Design review of a minibinder against an ester cyclase

A phenylalanine on a strand of the target, an ester cyclase from the Terrabacteria group, marked the binding site. Nearby strands offered a tyrosine and polar backbone groups, and beyond them lay a hydrophobic helix and a proline-rich tail. The binder was a 72-residue minibinder that met this surface with two helices.

Target sequence: MSVEENKAILRHKHVEELFNKGNLAVADEIISPDYVYHRAAGEVKGPEGVKQMVTTLRTAFPDVHFTIEDIVAEGENVAVRYTWTGIHRGEYMGIAPTGKQINMPMAGFYRFVGGKEVEVVTYSDMLNFFQQLGVSPPGQ

Starting binder sequence: GMTPAERKRVKELRAEMSRLGKELAKVADQILKANKEGAPPERMAELFAKYSAIEKEFHQAQFEFALILANN

Predicted starting complex, target first:
Amino acid sequence: MSVEENKAILRHKHVEELFNKGNLAVADEIISPDYVYHRAAGEVKGPEGVKQMVTTLRTAFPDVHFTIEDIVAEGENVAVRYTWTGIHRGEYMGIAPTGKQINMPMAGFYRFVGGKEVEVVTYSDMLNFFQQLGVSPPGQ
Amino acid sequence: GMTPAERKRVKELRAEMSRLGKELAKVADQILKANKEGAPPERMAELFAKYSAIEKEFHQAQFEFALILANN
């Protein structure tokens, strides 16, 4: 698969259809059975793990929306900088709903094989997240 | 295309980001637990500082990874 095809999968299938619209069946198309994602909220495995992750996120933030800010790709690798927004209406990472509007910068570092995601590492700005939800460092 | 050295470096950076991401997750959990337990301000400041230090390392790896991809 070309780098342009991998970028298109991220833009159109992963971000728009799967996360922004909640079309869970897309996970079966674009996520490898061998997929592993290590993140602050816990490990995600395979298409079913991804479906559960999306469901959990959309339940906690029903109006969640991801925007791609930058995307670069070479070989099997795609690096994405994106932001997601939503109102905190359900439990997420052990935090009871706060009703606050959040804006979460993120970066994702995806590896593709045969047009499917096989591995990802992400950065979520968790200090920013905690501060937005009222967990502040001293002197704030 | 990436050179062999660049391919090796990208693989190393991915592993480093994975390790640092796991460390960030542990500290984030510690922050949430400490906050729930009403930990004193000094403890919260210590945990936030620890998170920030690891975050800086992650951003350095992230930047290099993205730069290699962008230059090829």
């Amino acid at each position: 698969m070309s780098v342009e095809e991998n970028k298109a999968i991220l833009r159109h299938k992963h971000v728009e259809e799967l996360f922004n619209k909640g079309n869970l069946a897309v996970a079966d198309e674009i996520i490898s059975p061998d997929y592993v994602y290590h993140r602050a909220a816990g490990e995600v495995k395979g298409p079913e793990g991804v479906k559960q992750m999306v469901t959990t996120l959309r339940t906690a933030f029903p109006d969640v929306h991801f925007t791609i800010e930058d995307i670069v790709a070479e070989g099997e690798n795609v690096a994405v900088r994106y932001t997601w927004t939503g109102i905190h209406r359900g439990e997420y990472m052990g935090i009871a709903p706060t009703g606050k509007q959040i804006n979460m910068p993120m970066a994702g570092f995806y590896r593709f094989v045969g047009g499917k995601e096989v591995e990802v590492v992400t950065y979520s700005d968790m200090l920013n997240f905690f501060q937005q939800l009222g967990v502040s460092p001293p002197g704030q | 295309g990436m050179t062999p050295a660049e391919r090796k470096r990208v693989k190393e950076l991915r592993a480093e980001m994975s390790r640092l991401g796991k460390e960030l997750a542990k500290v984030a959990d510690q922050i949430l637990k400490a906050n729930k337990e009403g930990a004193p301000p000094e403890r919260m400041a210590e945990l936030f500082a620890k998170y920030s230090a690891i975050e800086k390392e992650f951003h350095q790896a992230q930047f290099e990874f993205a730069l290699i991809l962008a230059n090829n």

All structures and binding changes here came from computational prediction, and none was measured.

Trial 1 made the replacements p.Gly1Gln/p.Arg14Asn in the starting binder. Gly1 had grazed target Glu74, while Arg14, on the first helix, had hydrogen-bonded to target Asn77 and the backbone of Phe109 and Tyr110. After these replacements, the predicted affinity was much lower. The variant could not be placed on the target with confidence. Asparagine may have been too short to make arginine's bonds, although the two changes were not separated.

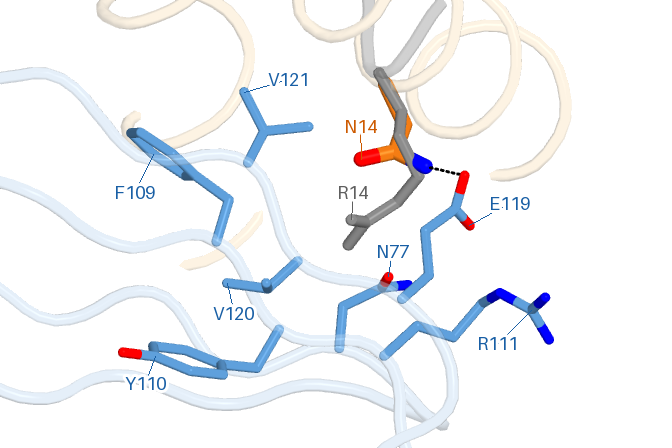
The p.Arg14Asn site, with the old side chain in gray, the new one in orange and target residues, including Asn77, Phe109 and Tyr110, in blue. The close-ups each come from a single predicted structure, whose polar contacts are dashed; the text counts only contacts that most of the models share.

Trial 2 applied p.Met17Glu/p.Ala28Gly to the first helix, where Met17 had rested on target Phe109 and Ala28 on target Phe130. For this variant, modelled binding deteriorated. The binder shifted, its Glu17 moved against target His38, and its Gly28 kept no stable contact. Both replacements removed nonpolar surface from an aromatic partner, so either could have been responsible.

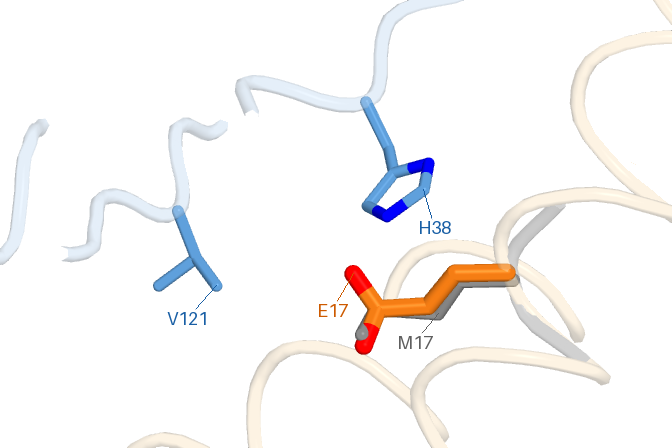
The p.Met17Glu site beside target His38 and Val121, with the old binder overlaid on the new pose.

Trial 3 introduced p.Asn35His/p.Ala66Thr. Binder Asn35, on the first helix, had lain against target Val135, and Ala66, on the second, had just reached target Val72. The pair was a predicted gain for binding and was carried forward. His35 stayed on target Val135, while Thr66 brushed target Val72, Ala79 and Phe109. The larger side chains may have fitted the surface more closely, but the contacts changed too little to explain the gain.

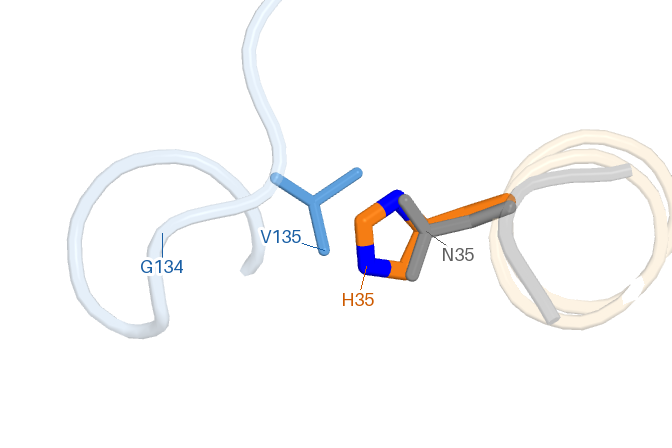
The p.Asn35His site with target Gly134 and Val135.

Trial 4 made p.Met2Leu/p.Glu55Asn in the new best design so far. Binder Met2, in the opening loop, had touched target Glu74. Glu55, on the second helix, had hydrogen-bonded to target Tyr123 near the like charge of target Asp125. After the change, the computed affinity was far lower. Leu2 and Asn55 kept the same partners and the charge conflict disappeared, but binder Ala45 left target Pro138 and binder His59 left target Tyr123. The contacts at the replaced positions did not account for so large a drop.

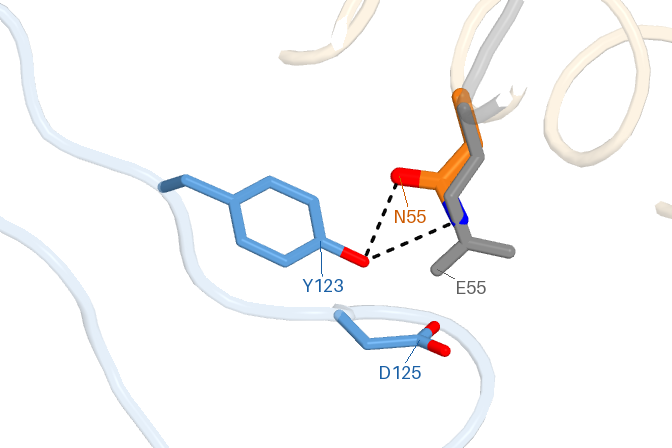
The p.Glu55Asn site with target Tyr123 and Asp125.

Trial 5 tested p.Leu24Ile/p.Ala45Val. Binder Leu24 had skimmed target Tyr123, and Ala45 had sat against target Pro138. For this variant, binding was predicted to weaken. Ile24 had no lasting partner, and Val45 remained on the proline. Both new side chains branch at the beta carbon, which helices tend to disfavor, so the cost may have arisen within the binder.

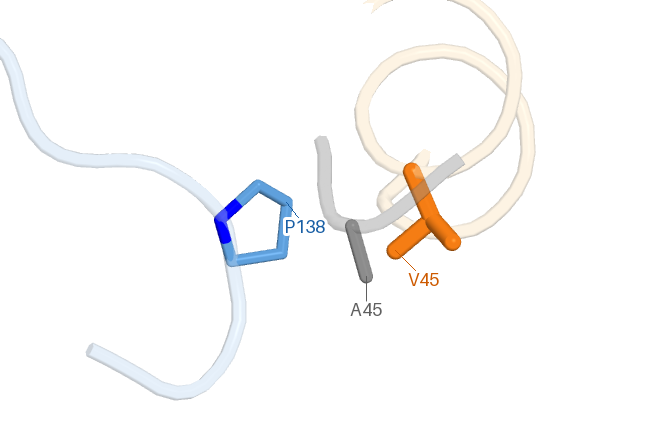
The p.Ala45Val site with target Pro138.

Trial 6 placed p.Ala28Tyr/p.Lys36His on the first helix. Ala28 had nestled against target Met126 and Phe130, and Lys36 against target Gly94. The combination was a large loss for modelled binding. Tyr28 reached additionally to target Ala40 and Met93, and the new residues hydrogen-bonded to the target backbone at Met93 and Gly94. However, binder Tyr51 lost its bond to the backbone of target Ser124, and binder Met44 and Ala45 left target Pro138. The bulky ring may have made its contacts at the expense of the second helix's fit.

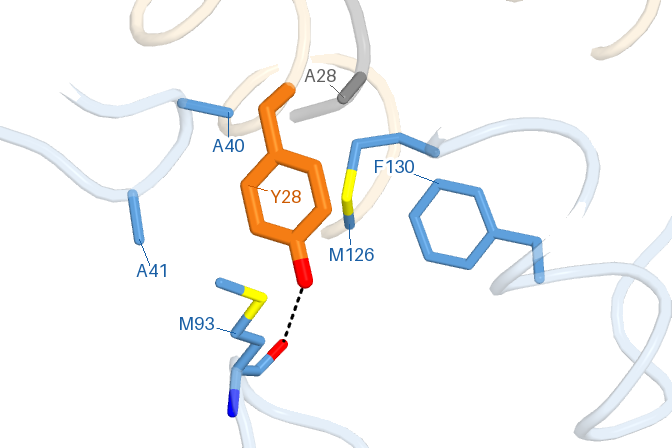
The p.Ala28Tyr site among target Ala40, Met93, Met126 and Phe130.

Trial 7 made p.Arg14Gln/p.His59Met. Binder Arg14 had bonded to target Asn77, Phe109 and Tyr110, and His59 had leaned on target Tyr123. After these replacements, the expected affinity was much lower. Gln14 retained only the backbone bond to target Phe109, and Met59 scarcely reached the tyrosine. An amide probably could not match the reach and multiple donors of arginine, though looser packing at position 59 may also have mattered.

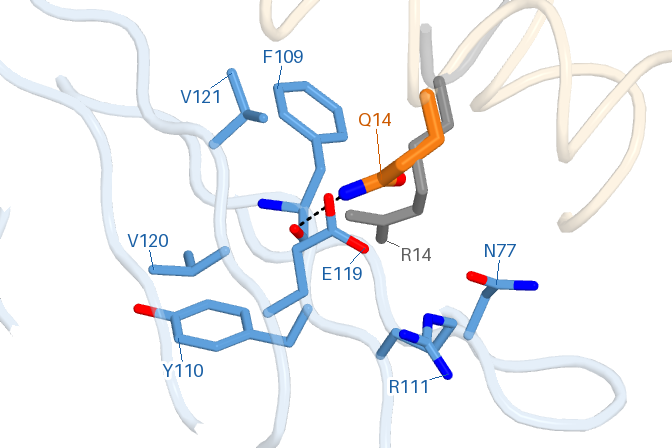
The p.Arg14Gln site with target Asn77, Phe109, Tyr110 and Arg111.

Trial 8 applied p.Met44Trp/p.Ser52Ala to the second helix. Met44 had touched target Pro138, and Ser52 had made a glancing contact with target Leu127. For this variant, predicted binding improved, and it became the best design so far. Trp44 spread along target Val135, Ser136, Pro137 and Pro138, while binder Pro41 and Ala45 gave up that last proline. Ala52 had no regular partner, and binder Ile31 gained target Leu127. Aromatic rings sit well against prolines, which made the indole a plausible cause, but alanine's preference for helices could have contributed.

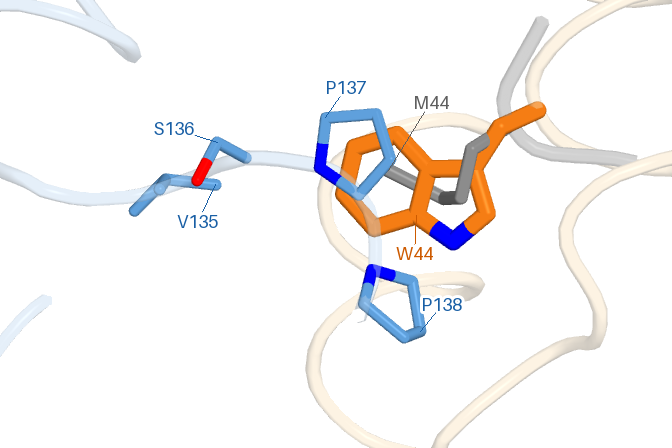
The p.Met44Trp site with target Val135, Ser136, Pro137 and Pro138.

Trial 9 introduced p.Ser18Asp/p.Ala28Pro. Binder Ser18 had grazed target Val121, and Ala28 had lain against target Met126 and Phe130. The pair was a computed loss for binding. Asp18 settled on the valine and Pro28 added target Ala40 and Met93, but binder Leu32 lost target Met93 and binder Tyr51 no longer packed against target Met126. Proline lacks the backbone hydrogen that a helix uses for bonding and may have distorted this stretch.

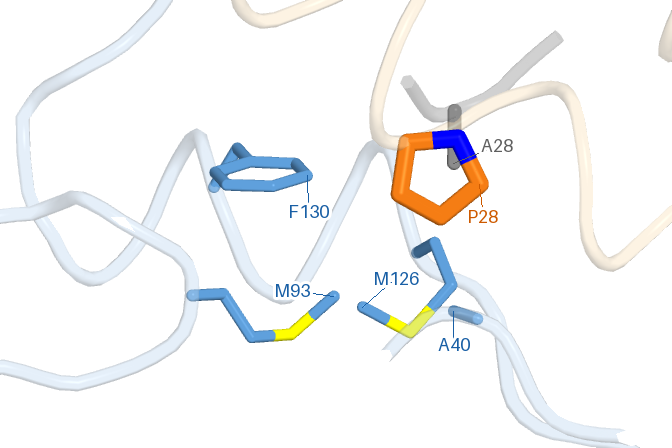
The p.Ala28Pro site among target Ala40, Met93, Met126 and Phe130.

Trial 10 tested p.Phe58Tyr/p.Leu69Ile on the second helix. Phe58 had covered target Phe109, Val121 and Tyr123, and Leu69 had met target Val72, Glu74 and Asn77. After the change, the modelled affinity was far lower. Tyr58 hydrogen-bonded instead to the backbone of target His38 and Arg39, Ile69 moved to target Phe109, and binder Arg14 lost its backbone bonds. The added hydroxyl may have suited the hydrophobic patch poorly, although its effect was not isolated from that of the isoleucine.

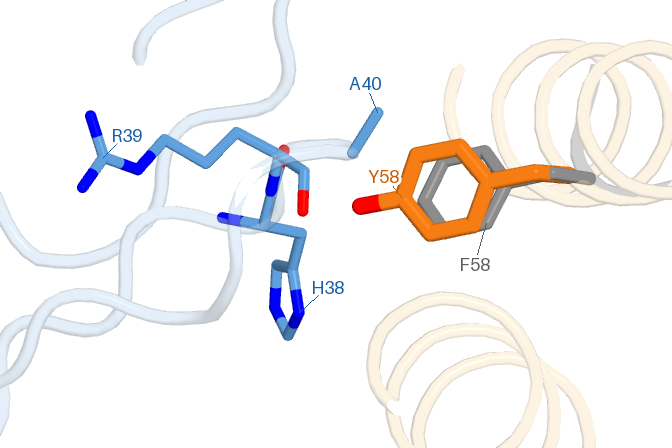
The p.Phe58Tyr site with target His38, Arg39 and Ala40, the old binder overlaid on the new pose.

Trial 11 made p.Ala25Gly/p.Lys36Gln. Binder Ala25 had rested on target Ala40, and Lys36 by now only brushed target Gly94. For this variant, predicted binding persisted essentially unchanged, and the replacements were not kept. Gly25 stayed in faint contact with the target alanine, and Gln36 had no consistent partner. Neither original side chain appeared to contribute much.

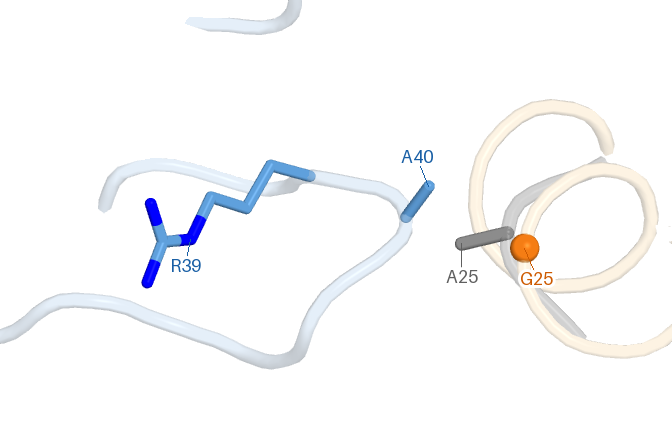
The p.Ala25Gly site with target Arg39 and Ala40.

Trial 12 placed p.Ala28Val/p.Leu32Tyr on adjacent turns of the first helix. Ala28 had touched target Met126 and Phe130, and Leu32 had sat among target Met93, Ile95 and Phe130. The combination was a large predicted loss for binding. Val28 kept its partners and added target Ala40, whereas Tyr32 left the hydrophobic cluster and bonded to the backbone of target Gly94. That bond was probably a poor exchange for leucine's packing, and valine may have added crowding.

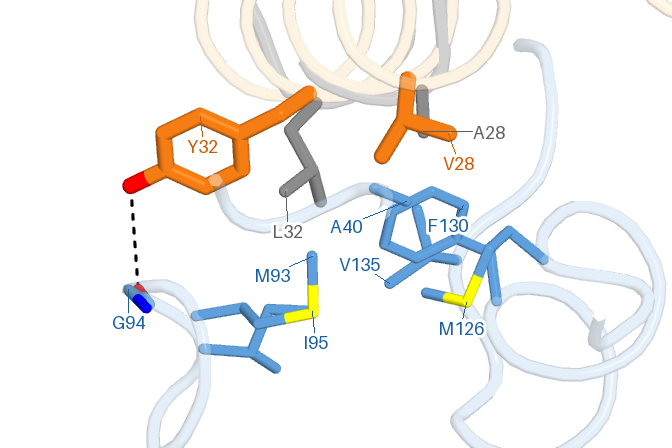
The p.Ala28Val/p.Leu32Tyr sites with target Ala40, Met93, Gly94, Ile95, Met126 and Phe130.

Trial 13 introduced p.Arg14His/p.Met17Asp. In the best design so far, Arg14 supplemented its hydrogen bonds with a salt bridge to target Glu119, and Met17 lay on target Phe109. After these replacements, the computed affinity was much lower. His14 merely touched the glutamate, and Asp17 moved to target Val121. Losing both the polar network and the nonpolar cover on the phenylalanine was the likely cause.

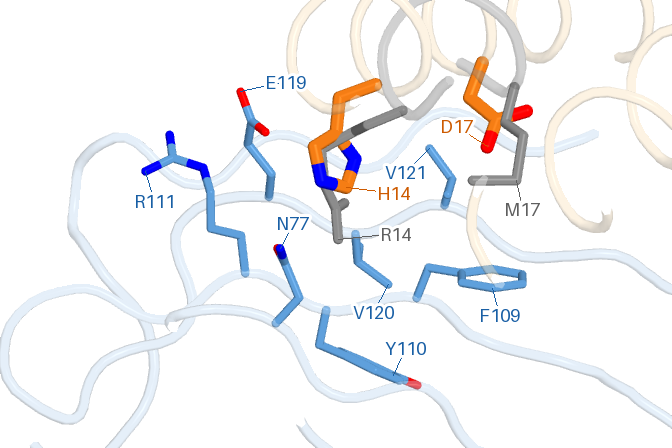
The p.Arg14His/p.Met17Asp sites with target Asn77, Phe109, Glu119 and Val121.

Trial 14 tested p.Arg14Glu/p.Leu32Ala. Binder Arg14 had paired with target Glu119 while lying near the positive charge of target Arg111, and Leu32 had contacted target Met93, Ile95 and Phe130. For this variant, modelled binding deteriorated sharply. The binder changed position, with Glu14 close to the negative target Glu119 and Ala32 touching only target Gly94. Charge repulsion, missing hydrogen bonds and reduced hydrophobic packing could all have contributed.

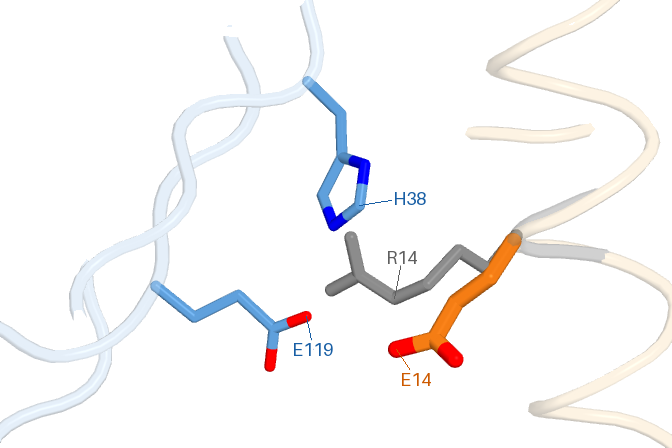
The p.Arg14Glu site with target His38 and Glu119, the old binder overlaid on the new pose.

Trial 15 made p.Arg14Lys/p.Phe65Leu. Binder Arg14 had engaged target Asn77, Glu119 and the backbone of Phe109 and Tyr110, while Phe65 had pressed on target Asn77 and Phe109 from the second helix. The pair was a large loss for expected binding. In a shifted pose, Lys14 kept the salt bridge but not the hydrogen bonds, and Leu65 only skimmed target Val121. This suggested that positive charge alone was insufficient at position 14, though removal of the aromatic ring clouded that reading.

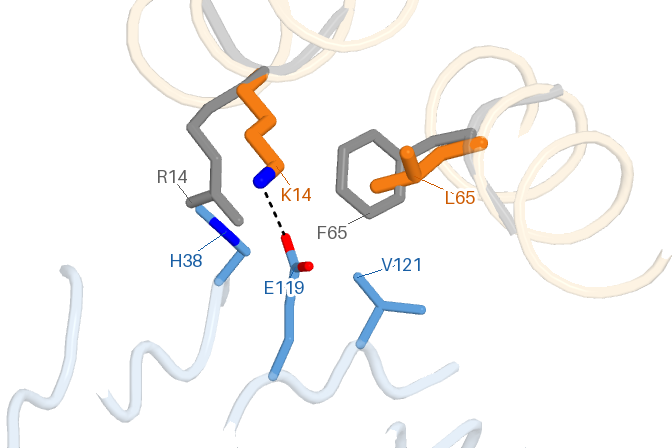
The p.Arg14Lys/p.Phe65Leu sites with target His38, Glu119 and Val121, the old binder overlaid on the new pose.

Trial 16 applied p.Ala25Ser/p.Trp44Val. Binder Ala25 had touched target Ala40, and Trp44 had lain along the target tail from Val135 to Pro138. After the change, the predicted affinity was lower. Ser25 preserved its contact, but Val44 hardly reached target Ser136 and Pro137. Since position 25 had tolerated glycine, the loss of the broad indole was the likelier explanation.

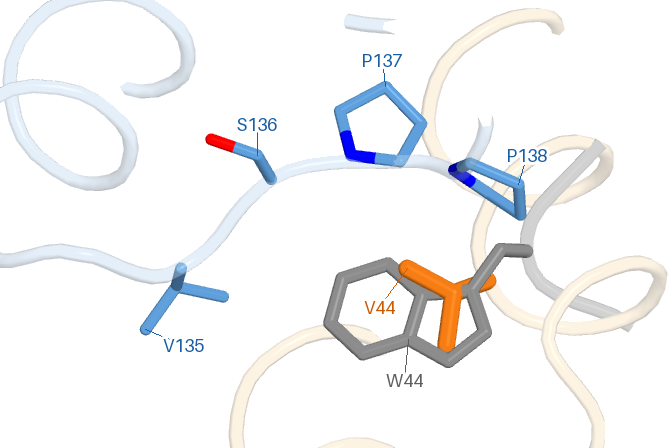
The p.Trp44Val site with target Val135, Ser136, Pro137 and Pro138.

Trial 17 introduced p.Ser18Ala/p.Ala28Leu. Binder Ser18 had lightly touched target Val121, and Ala28 had fitted against target Met126 and Phe130. For this variant, computed binding weakened greatly. Ala18 met target His38 and Leu28 added target Leu127, but binder Lys22, Ile31 and Leu32 lost target His38, Phe130 and Met93, respectively. The leucine probably pushed its neighbors away, consistent with the predicted decline of every variant that enlarged position 28.

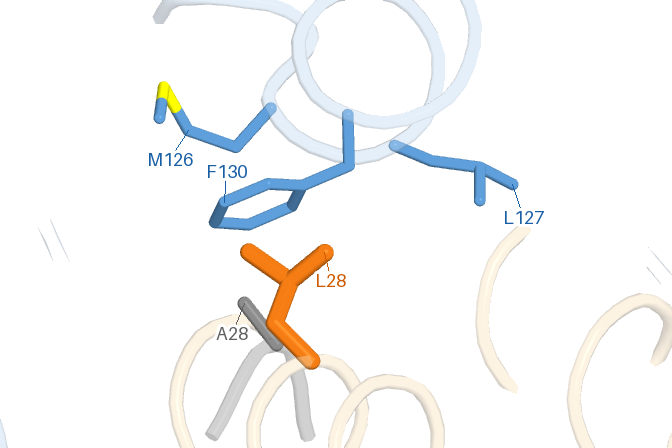
The p.Ala28Leu site with target Met126, Leu127 and Phe130.

The best design overall came from trial 8 and carried p.Asn35His/p.Met44Trp/p.Ser52Ala/p.Ala66Thr. Its predicted binding was far better than that of the starting design, and its interface was modelled with confidence.

Final binder sequence: GMTPAERKRVKELRAEMSRLGKELAKVADQILKAHKEGAPPERWAELFAKYAAIEKEFHQAQFEFTLILANN

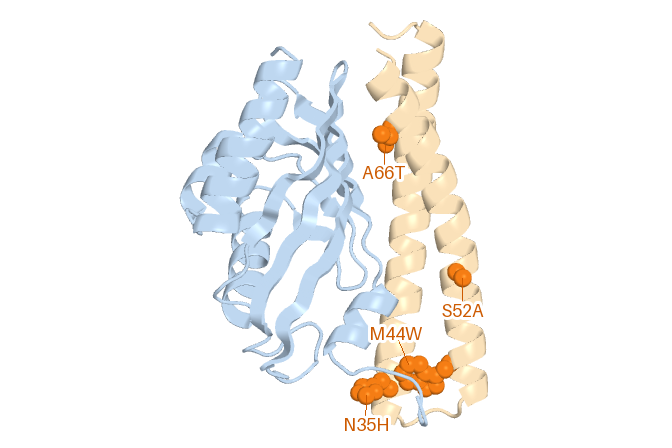
The whole final complex, with the target in pale blue, the binder in pale orange and the side chains that differ from the start as orange spheres.

Taken together, the predictions favored a polar anchor beside a long hydrophobic interface, although paired replacements left each single-position preference an inference. The anchor was arginine at binder position 14, which could reach target Asn77, Glu119 and the backbone of Phe109 and Tyr110 at once. Around target Phe109, the favored design kept nonpolar Met17 and aromatic Phe58 and Phe65. Against target Phe130 it kept a small alanine at 28 and aliphatic side chains at 31 and 32, and along the proline-rich tail it placed a broad tryptophan at 44. Binder Glu55 and His59 stayed on target Tyr123, and binder Tyr51, never itself replaced, bonded to the target backbone nearby.

The predictions disfavored variants that shortened Arg14 or reversed its charge, put an acid at binder position 17, made position 28 larger or smaller, shrank Trp44, or placed tyrosine at 32 or 58. Positions 25 and 36 appeared more tolerant. New contacts and hydrogen bonds generally brought no predicted benefit when they displaced the existing hydrophobic fit around target Phe109 and Phe130.